# Shaping a nanobody against a Sphingobacterium lipocalin-like protein

The surface covered by this nanobody ran across several strands of a lipocalin-like protein from Sphingobacterium and onto the neighbouring loops and helices. It offered a mixture of tyrosines, leucines, small alanines and charged side chains. All structures and binding outcomes here were predicted from modelled complexes, not measured.

Target sequence: MKTRILCTLLIMGAVMIGKAQEKTEDIVGKWTVTKLVQQIPEGKDNPTVRTDSYKTGENVWQILKNGKASNKQKDRKSVKGYYVYVEDGKLYLTHKDAAANELYLLQLKDRQLLMYDVLAHDFDDANGYKSIHYLVKLKE

Starting nanobody: QVQLVESGGALVQPGGSLRLSCAASGFTYSILIVRWYRQAPGKEREWVAGMVVRFGELSYEDSVKGRFTISRDDARNTVYLQMNSLKPEDTAVYYCNVVSLRQYWGQGTQVTVSS

Computed backbone of the complex, before any changes:
Amino acid sequence: MKTRILCTLLIMGAVMIGKAQEKTEDIVGKWTVTKLVQQIPEGKDNPTVRTDSYKTGENVWQILKNGKASNKQKDRKSVKGYYVYVEDGKLYLTHKDAAANELYLLQLKDRQLLMYDVLAHDFDDANGYKSIHYLVKLKE
Amino acid sequence: QVQLVESGGALVQPGGSLRLSCAASGFTYSILIVRWYRQAPGKEREWVAGMVVRFGELSYEDSVKGRFTISRDDARNTVYLQMNSLKPEDTAVYYCNVVSLRQYWGQGTQVTVSS
């Protein structure tokens, strides 16, 4: 495997290497989004990177032991119907309604939860579109 | 190498039925979501039906509810769209969309509903 830009390394290092995989129990709790990092193609060699920061509590994911999950954003009602599950040794978060068009690959790294938007994220092209939410666990 | 091949598109009279097939091959990872889209001339591609494979949850665009049925044959790795009570407004190119580690699209199959 050819190591390239950070996105390629993250994909290959986390998914393709086949090291120890995360379990749902490892990510149970409340997680606050700290940032969304997007890479937007602007011609193949010079993508633009945009970072949107979030304050603690502004966008929170809750993951329960049974794999049920919900998202609560400030000034909005909690959105239920999300599930966390393992498939092919990978940890996914999806909404049960396919029309919602939401599927995330989850990785736990250095106490951060990374959520990759599978439906948008280009895992193959280092200069392609990228979409990653970074989350930290809320202390109770 | 991943391939999606749609088939079954045809010219059919109003009120008729067709079954579209989407044969999937070359996948390394499990198929997570299967969907059908369609695109009529001069219009944007629109979602028609979908299935979240793990949960068996089926969803349909309002105009096709009760007429169209999405299904999957695991043994043949094939996705189907059963289309009944076809109307002229169902005329479009129909696309299979499959999500595994990323999205994959078929080439499309033409459905024409006309007298």

Numbering runs sequentially along each chain, without an antibody numbering scheme. Every change was made in the binder, and each candidate was compared with the parent, the best design up to that point.

1. The first candidate combined p.Arg35Tyr in CDR1 with p.Ser100Gly in CDR3. Arg35 had hydrogen-bonded to the target's Asn101, while Ser100 only grazed its Val118. The modelled interaction became far weaker, and the starting design stayed. No reliable pose emerged. Tyrosine may have lacked arginine's reach, or glycine may have loosened the loop.

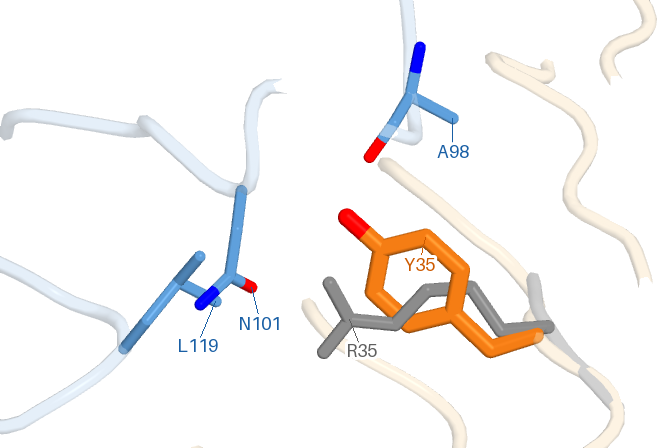
The p.Arg35Tyr change laid onto the parent's pose near Ala98, Asn101 and Leu119, with the old side chain gray, the new one orange and target residues blue. These views use one predicted model apiece and draw its polar contacts as dashes; the description keeps to bonds found in a majority of the models.

2. Next came p.Tyr29His in CDR1 and p.Arg54Lys in CDR2. Tyr29 had rested against the target's Asp88 and Lys90. Arg54 had lain on Tyr85, hydrogen-bonded to the Val86 backbone and formed a salt bridge with Glu87. This was a better predicted binder and became the parent. Lys54 kept the packing and salt bridge, as suits a long, positive side chain, but lost the hydrogen bond. His29 made only faint contact, and the binder's Arg102 lost a salt bridge to Asp124. These contacts did not explain the gain.

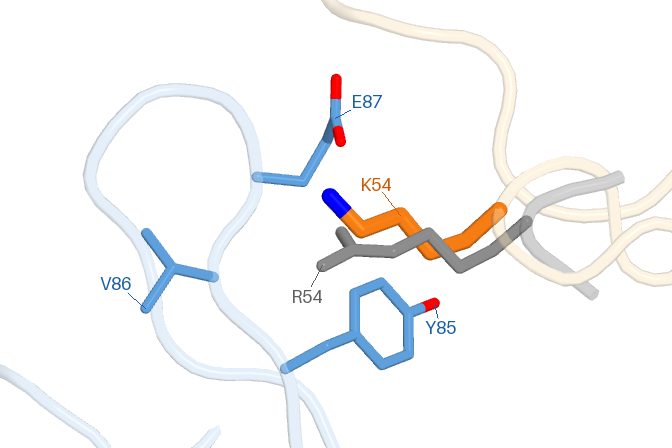
The p.Arg54Lys change beside the target's Tyr85, Val86 and Glu87.

3. Both p.Phe55Leu and p.Ser59Ala lay in CDR2. Phe55 had leaned on the target's Tyr83 and Tyr85, and Ser59 had hydrogen-bonded to Asp97 and the Ala98 backbone. The modelled interaction weakened, so neither was kept. Leu55 still reached both tyrosines, but Ala59 held no lasting contact. Elsewhere, Arg102 regained its salt bridge, while Val52 and Gln103 lost packing on the target's Lys96 and Leu119, respectively. Losing either the aromatic ring or the hydroxyl could have been responsible.

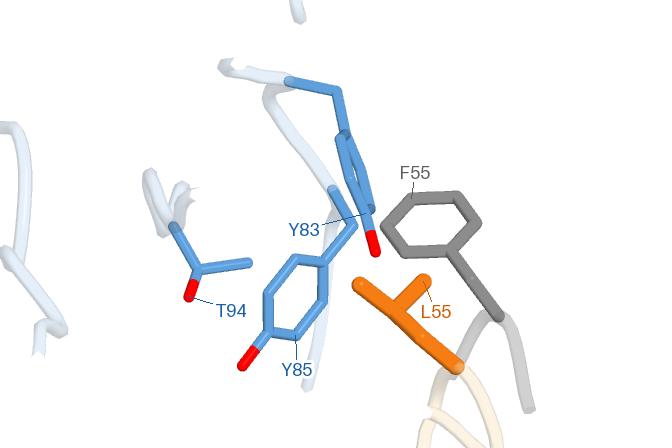
The p.Phe55Leu change with the target's Tyr83, Tyr85 and Thr94.

4. This candidate paired p.Leu32Lys in CDR1 with p.Lys54Leu. Leu32 had nestled against the target's Glu87, Tyr92 and Leu103, and Lys54 had engaged Tyr85 and Glu87. It was a much poorer predicted binder, and the parent stood. Its placement was uncertain, but putting a charge in a largely hydrophobic spot while removing a salt bridge was plausibly costly.

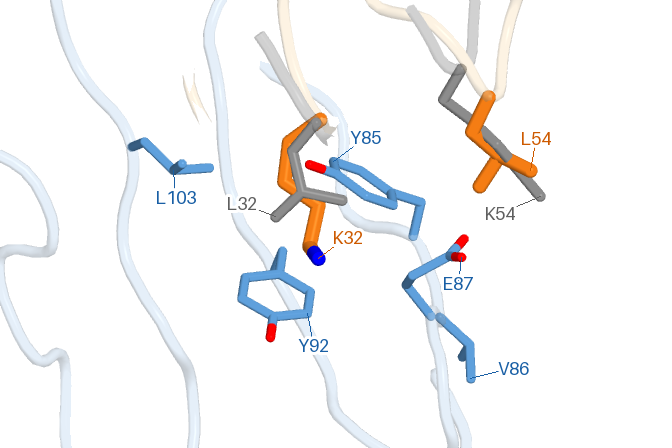
The p.Leu32Lys and p.Lys54Leu changes among the target's Tyr85, Glu87, Tyr92 and Leu103.

5. Here p.Lys54Arg accompanied p.Ser59Phe and, in CDR3, p.Gln103Met. Lys54 had paired with the target's Glu87, and Ser59 with Asp97 and Ala98. Gln103 had hydrogen-bonded to the Leu119 backbone and touched Leu119 and Asp122. The modelled interaction weakened sharply, leaving the parent in place. No trustworthy complex formed. Since arginine had fitted position 54 at the start, the bulky phenylalanine and the loss of glutamine's amide were likelier causes.

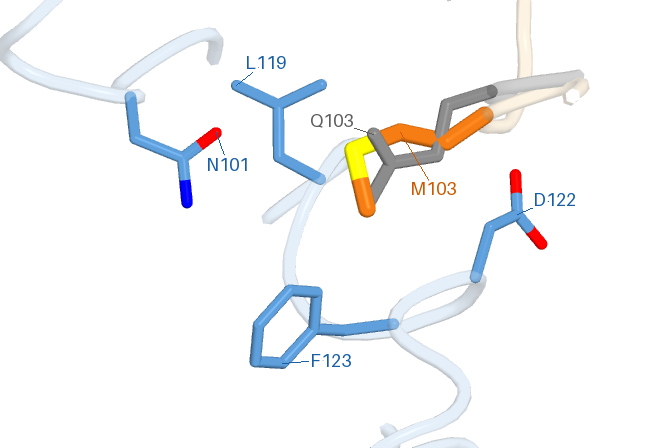
The p.Gln103Met change laid onto the parent's pose near the target's Leu119 and Asp122.

6. Another candidate carried p.His29Tyr, p.Phe55Pro and p.Gln103Glu. His29 had brushed the target's Asp88 and Lys90, Phe55 had covered Tyr83 and Tyr85, and Gln103 had met Leu119 and Asp122. A far poorer predicted binder resulted and was dropped. Its pose was unresolved. Proline may have distorted CDR2, and glutamate, which cannot donate a hydrogen bond as glutamine does, may have been repelled by Asp122.

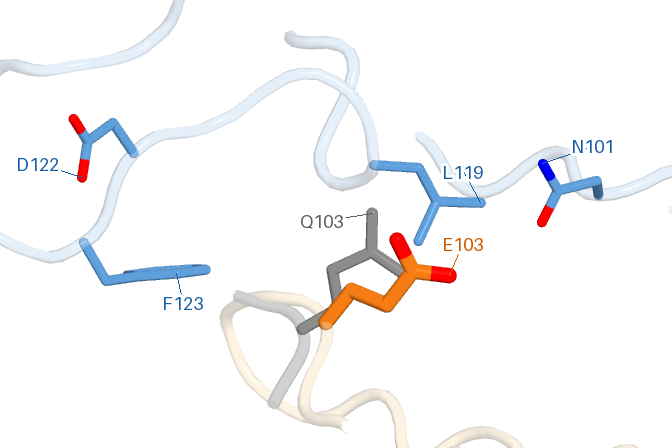
The p.Gln103Glu change near the target's Asn101, Leu119, Asp122 and Phe123.

7. The changes p.Arg35Ser, p.Gly50Ser and p.Arg102Leu spanned all three CDRs. Arg35 had bonded to the target's Asn101, Gly50 had skimmed Ala98, and Arg102 had rested on Asp122. The modelled interaction was much weaker, and none was retained. No dependable pose was found. Serine was probably too short to replace Arg35, and leucine may have suited the acidic loop poorly.

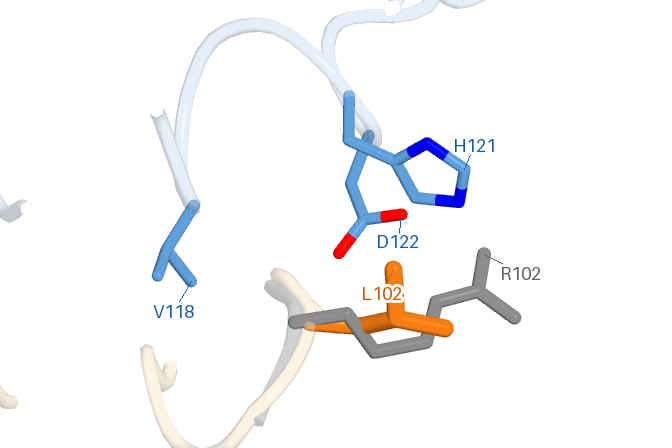
The p.Arg102Leu change laid onto the parent's pose by the target's Val118, His121 and Asp122.

8. In this candidate, p.Lys54Phe joined p.Leu101Thr and p.Arg102Asn in CDR3. The old residues had contacted the target's Tyr85 and Glu87, its Lys90, and its Asp122, respectively. It proved a far poorer predicted binder and was set aside. Phe54 lay on Tyr85 but could not form the salt bridge, and Thr101 and Asn102 made only glancing contacts. New packing between the binder's Leu32 and Tyr85 apparently did not compensate.

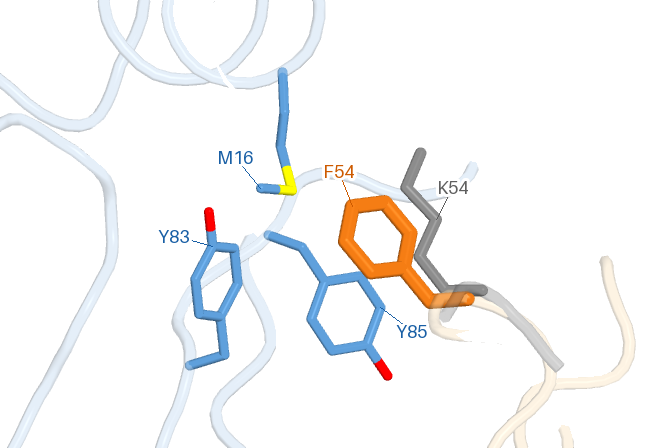
The p.Lys54Phe change near the target's Met16, Tyr83 and Tyr85, with the old binder laid onto the new pose.

9. CDR2 then received p.Glu57Met and p.Ser59Trp. Glu57 had lain against the target's Lys96, and Ser59 had bonded to Asp97 and Ala98. The modelled interaction fell off steeply, so the parent remained. The binder had no convincing placement. Tryptophan, like phenylalanine earlier, may have crowded position 59, although methionine also removed a negative charge beside Lys96.

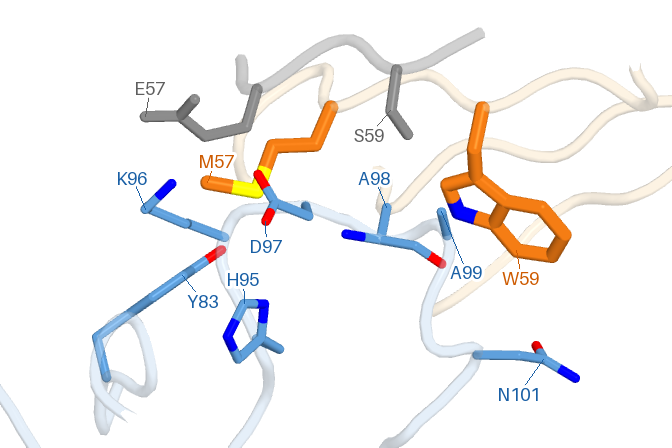
The p.Ser59Trp and p.Glu57Met changes beside the target's Lys96, Asp97, Ala98 and Ala99.

10. The pair p.Ser30Asn and p.Val99Ile enlarged residues in CDR1 and CDR3. Ser30 had hydrogen-bonded to the target's Glu87 and Asp88, and Val99 had pressed against Leu119. This made a much poorer predicted binder, which was discarded. Without a credible pose, it could only be inferred that one or both sites had little spare room.

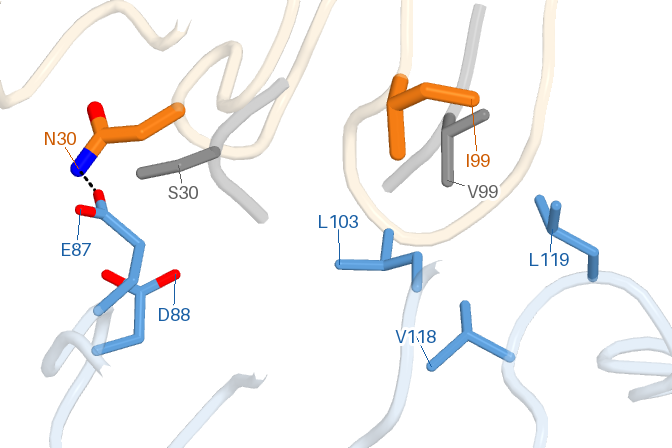
The p.Ser30Asn and p.Val99Ile changes with the target's Glu87, Asp88, Val118 and Leu119.

11. Next, p.Ser30His, p.Arg35Val and p.Lys54Leu were combined. Ser30 had bonded to the target's Glu87 and Asp88, Arg35 to Asn101, and Lys54 to Glu87. The modelled interaction became far weaker, and the parent was kept. The pose was again uncertain. Valine and leucine could not supply the old polar bonds, and histidine may have been too large for serine's place.

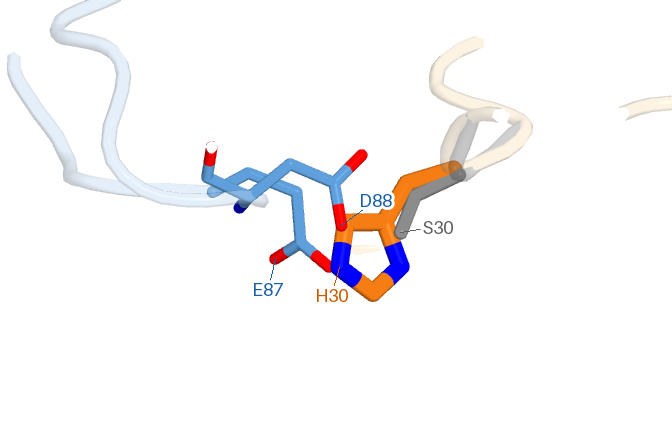
The p.Ser30His change laid onto the parent's pose beside the target's Glu87 and Asp88.

12. This candidate brought together p.Val52Arg and p.Phe55Ile in CDR2 with p.Arg102Lys. Val52 had sat against the target's Lys96 and Ala98, Phe55 against Tyr83 and Tyr85, and Arg102 against Asp122. It was a far poorer predicted binder and went no further. No clear binding arrangement appeared. A long, positive arginine beside Lys96 was one plausible problem, and the loss of the ring at 55 another.

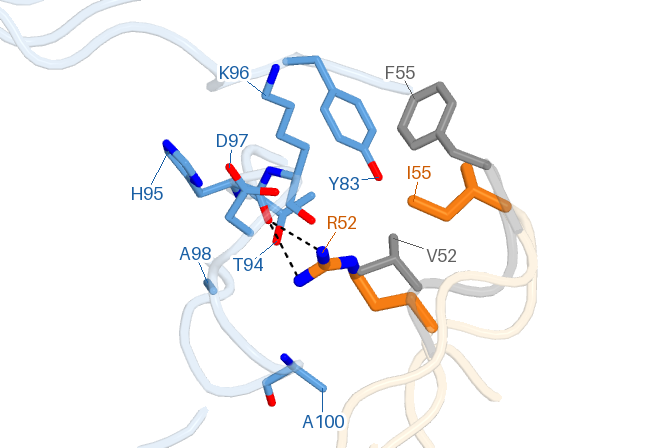
The p.Val52Arg and p.Phe55Ile changes near the target's Tyr83, Thr94, Lys96 and Ala98.

13. The changes p.His29Tyr and p.Val34Ala in CDR1 came with p.Val52Pro. His29 had lightly touched the target's Asp88 and Lys90, Val34 had no persistent target contact, and Val52 had met Lys96 and Ala98. The modelled interaction grew stronger, making this the parent. The pose shifted, with Tyr29 on Asp88, Pro52 on Ala99 and Ala100, and Ala34 still out of contact. The binder's Ile33 gained packing on Ala100, Arg35 gained it on Leu119, and framework Trp47 moved from Ala99 to Asn101. Ser59 lost its bond to Asp97, and Gln103 its packing on Leu119. The new seating may have helped, but no single change could be credited.

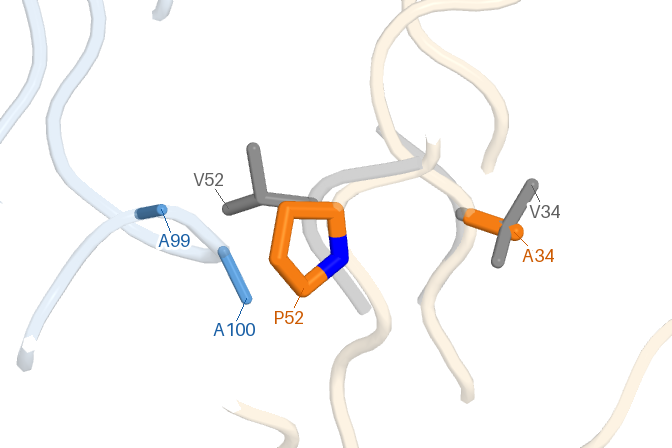
The p.Val52Pro and p.Val34Ala changes with the target's Ala99 and Ala100, the old binder laid onto the new pose.

14. Then p.Tyr29His was paired with p.Pro52Leu. Tyr29 had rested on the target's Asp88, and Pro52 on Ala99 and Ala100. This was a poorer predicted binder, so the parent stayed. His29 still met Asp88, while Leu52 reached Tyr83, Thr94 and Lys96 in a shifted pose. The packing just gained by Ile33, Arg35 and Trp47 disappeared, though Trp47 returned to Ala99 and Gln103 to Leu119. That exchange may have been unfavorable.

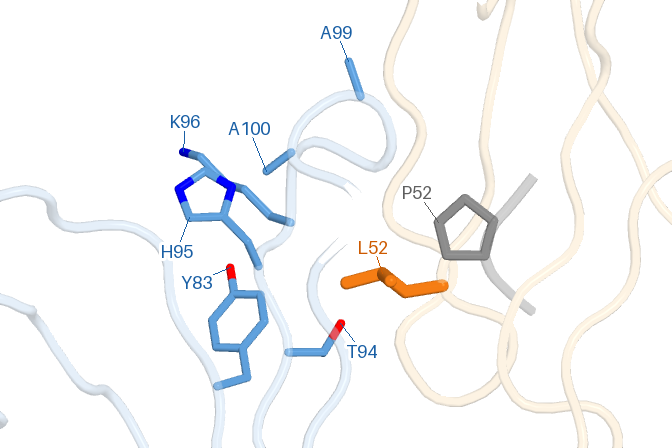
The p.Pro52Leu change among the target's Tyr83, Thr94, Lys96, Ala99 and Ala100.

15. The same p.Pro52Leu was combined with p.Ser59Ala. Pro52 had lain on the target's Ala99 and Ala100, which left Ser59 just brushing Ala100 and Asn101. The modelled interaction strengthened, and both changes were kept. The pose moved again, placing Leu52 on Lys96 and Ala98, and Ala59 on Ala98 and Ala99. The binder's Leu101 gained a backbone hydrogen bond to Tyr129, Trp47 returned to Ala99, and Gln103 packed on Leu119. Ile33 left Ala100, Trp47 left Asn101 and Phe55 left Tyr83. A methyl group plausibly suited the alanine patch, but both changes had also appeared in poorer predicted binders, so their value seemed to depend on context.

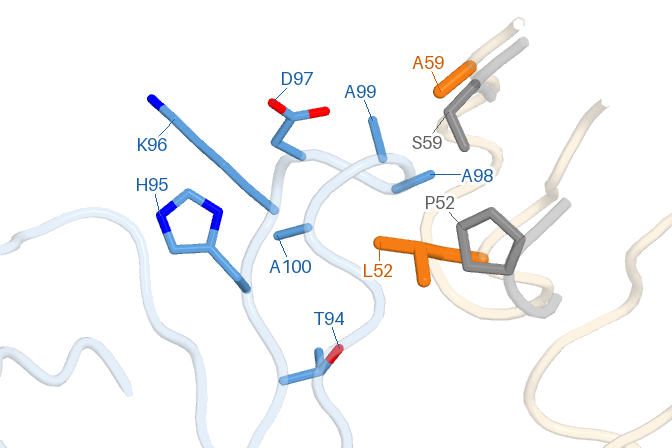
The p.Pro52Leu and p.Ser59Ala changes beside the target's Lys96, Ala98, Ala99 and Ala100.

That candidate was the best overall, a far better predicted binder than the start, with a confidently modelled interface. Its net changes were p.Val34Ala, p.Val52Leu, p.Arg54Lys and p.Ser59Ala.

Final nanobody: QVQLVESGGALVQPGGSLRLSCAASGFTYSILIARWYRQAPGKEREWVAGMLVKFGELAYEDSVKGRFTISRDDARNTVYLQMNSLKPEDTAVYYCNVVSLRQYWGQGTQVTVSS

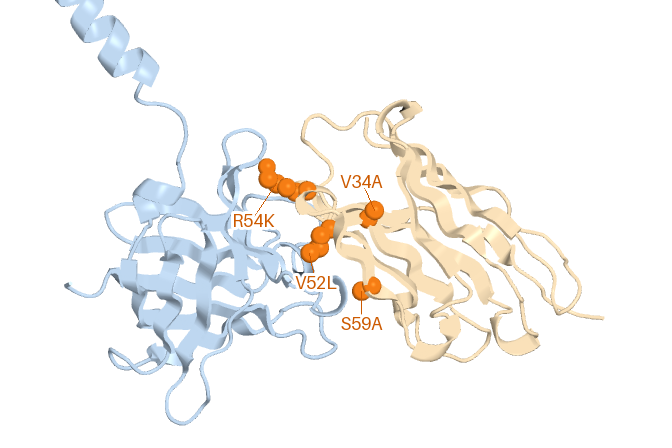
The whole final complex, with the target pale blue, the binder pale orange and side chains that differ from the start as orange spheres.

Because changes always came in groups, the preferences of individual positions remain inferences. Around the target's Glu87 and Asp88, the predictions favor a small hydrogen-bonding serine at binder position 30 and a long, positive side chain at 54, with Tyr29 alongside. They favor hydrophobic Leu32 and Ile33 over the target's Leu103, and an aromatic ring at 55 against its Tyr85. Along the target's Lys96 to Ala99, they favor a nonpolar residue at 52, a small one at 59 and the framework's Trp47.

Around the target's Asn101 and Leu119, the predictions favor keeping the binder's Arg35, Val99 and Gln103, with Leu101 on the target's Lys90 and Arg102 on its His121 and Phe123. They argue against bulk at 30 or 59, positive charge at 32 or 52, an acid at 103, and giving up the polar bonds at 35 and 54.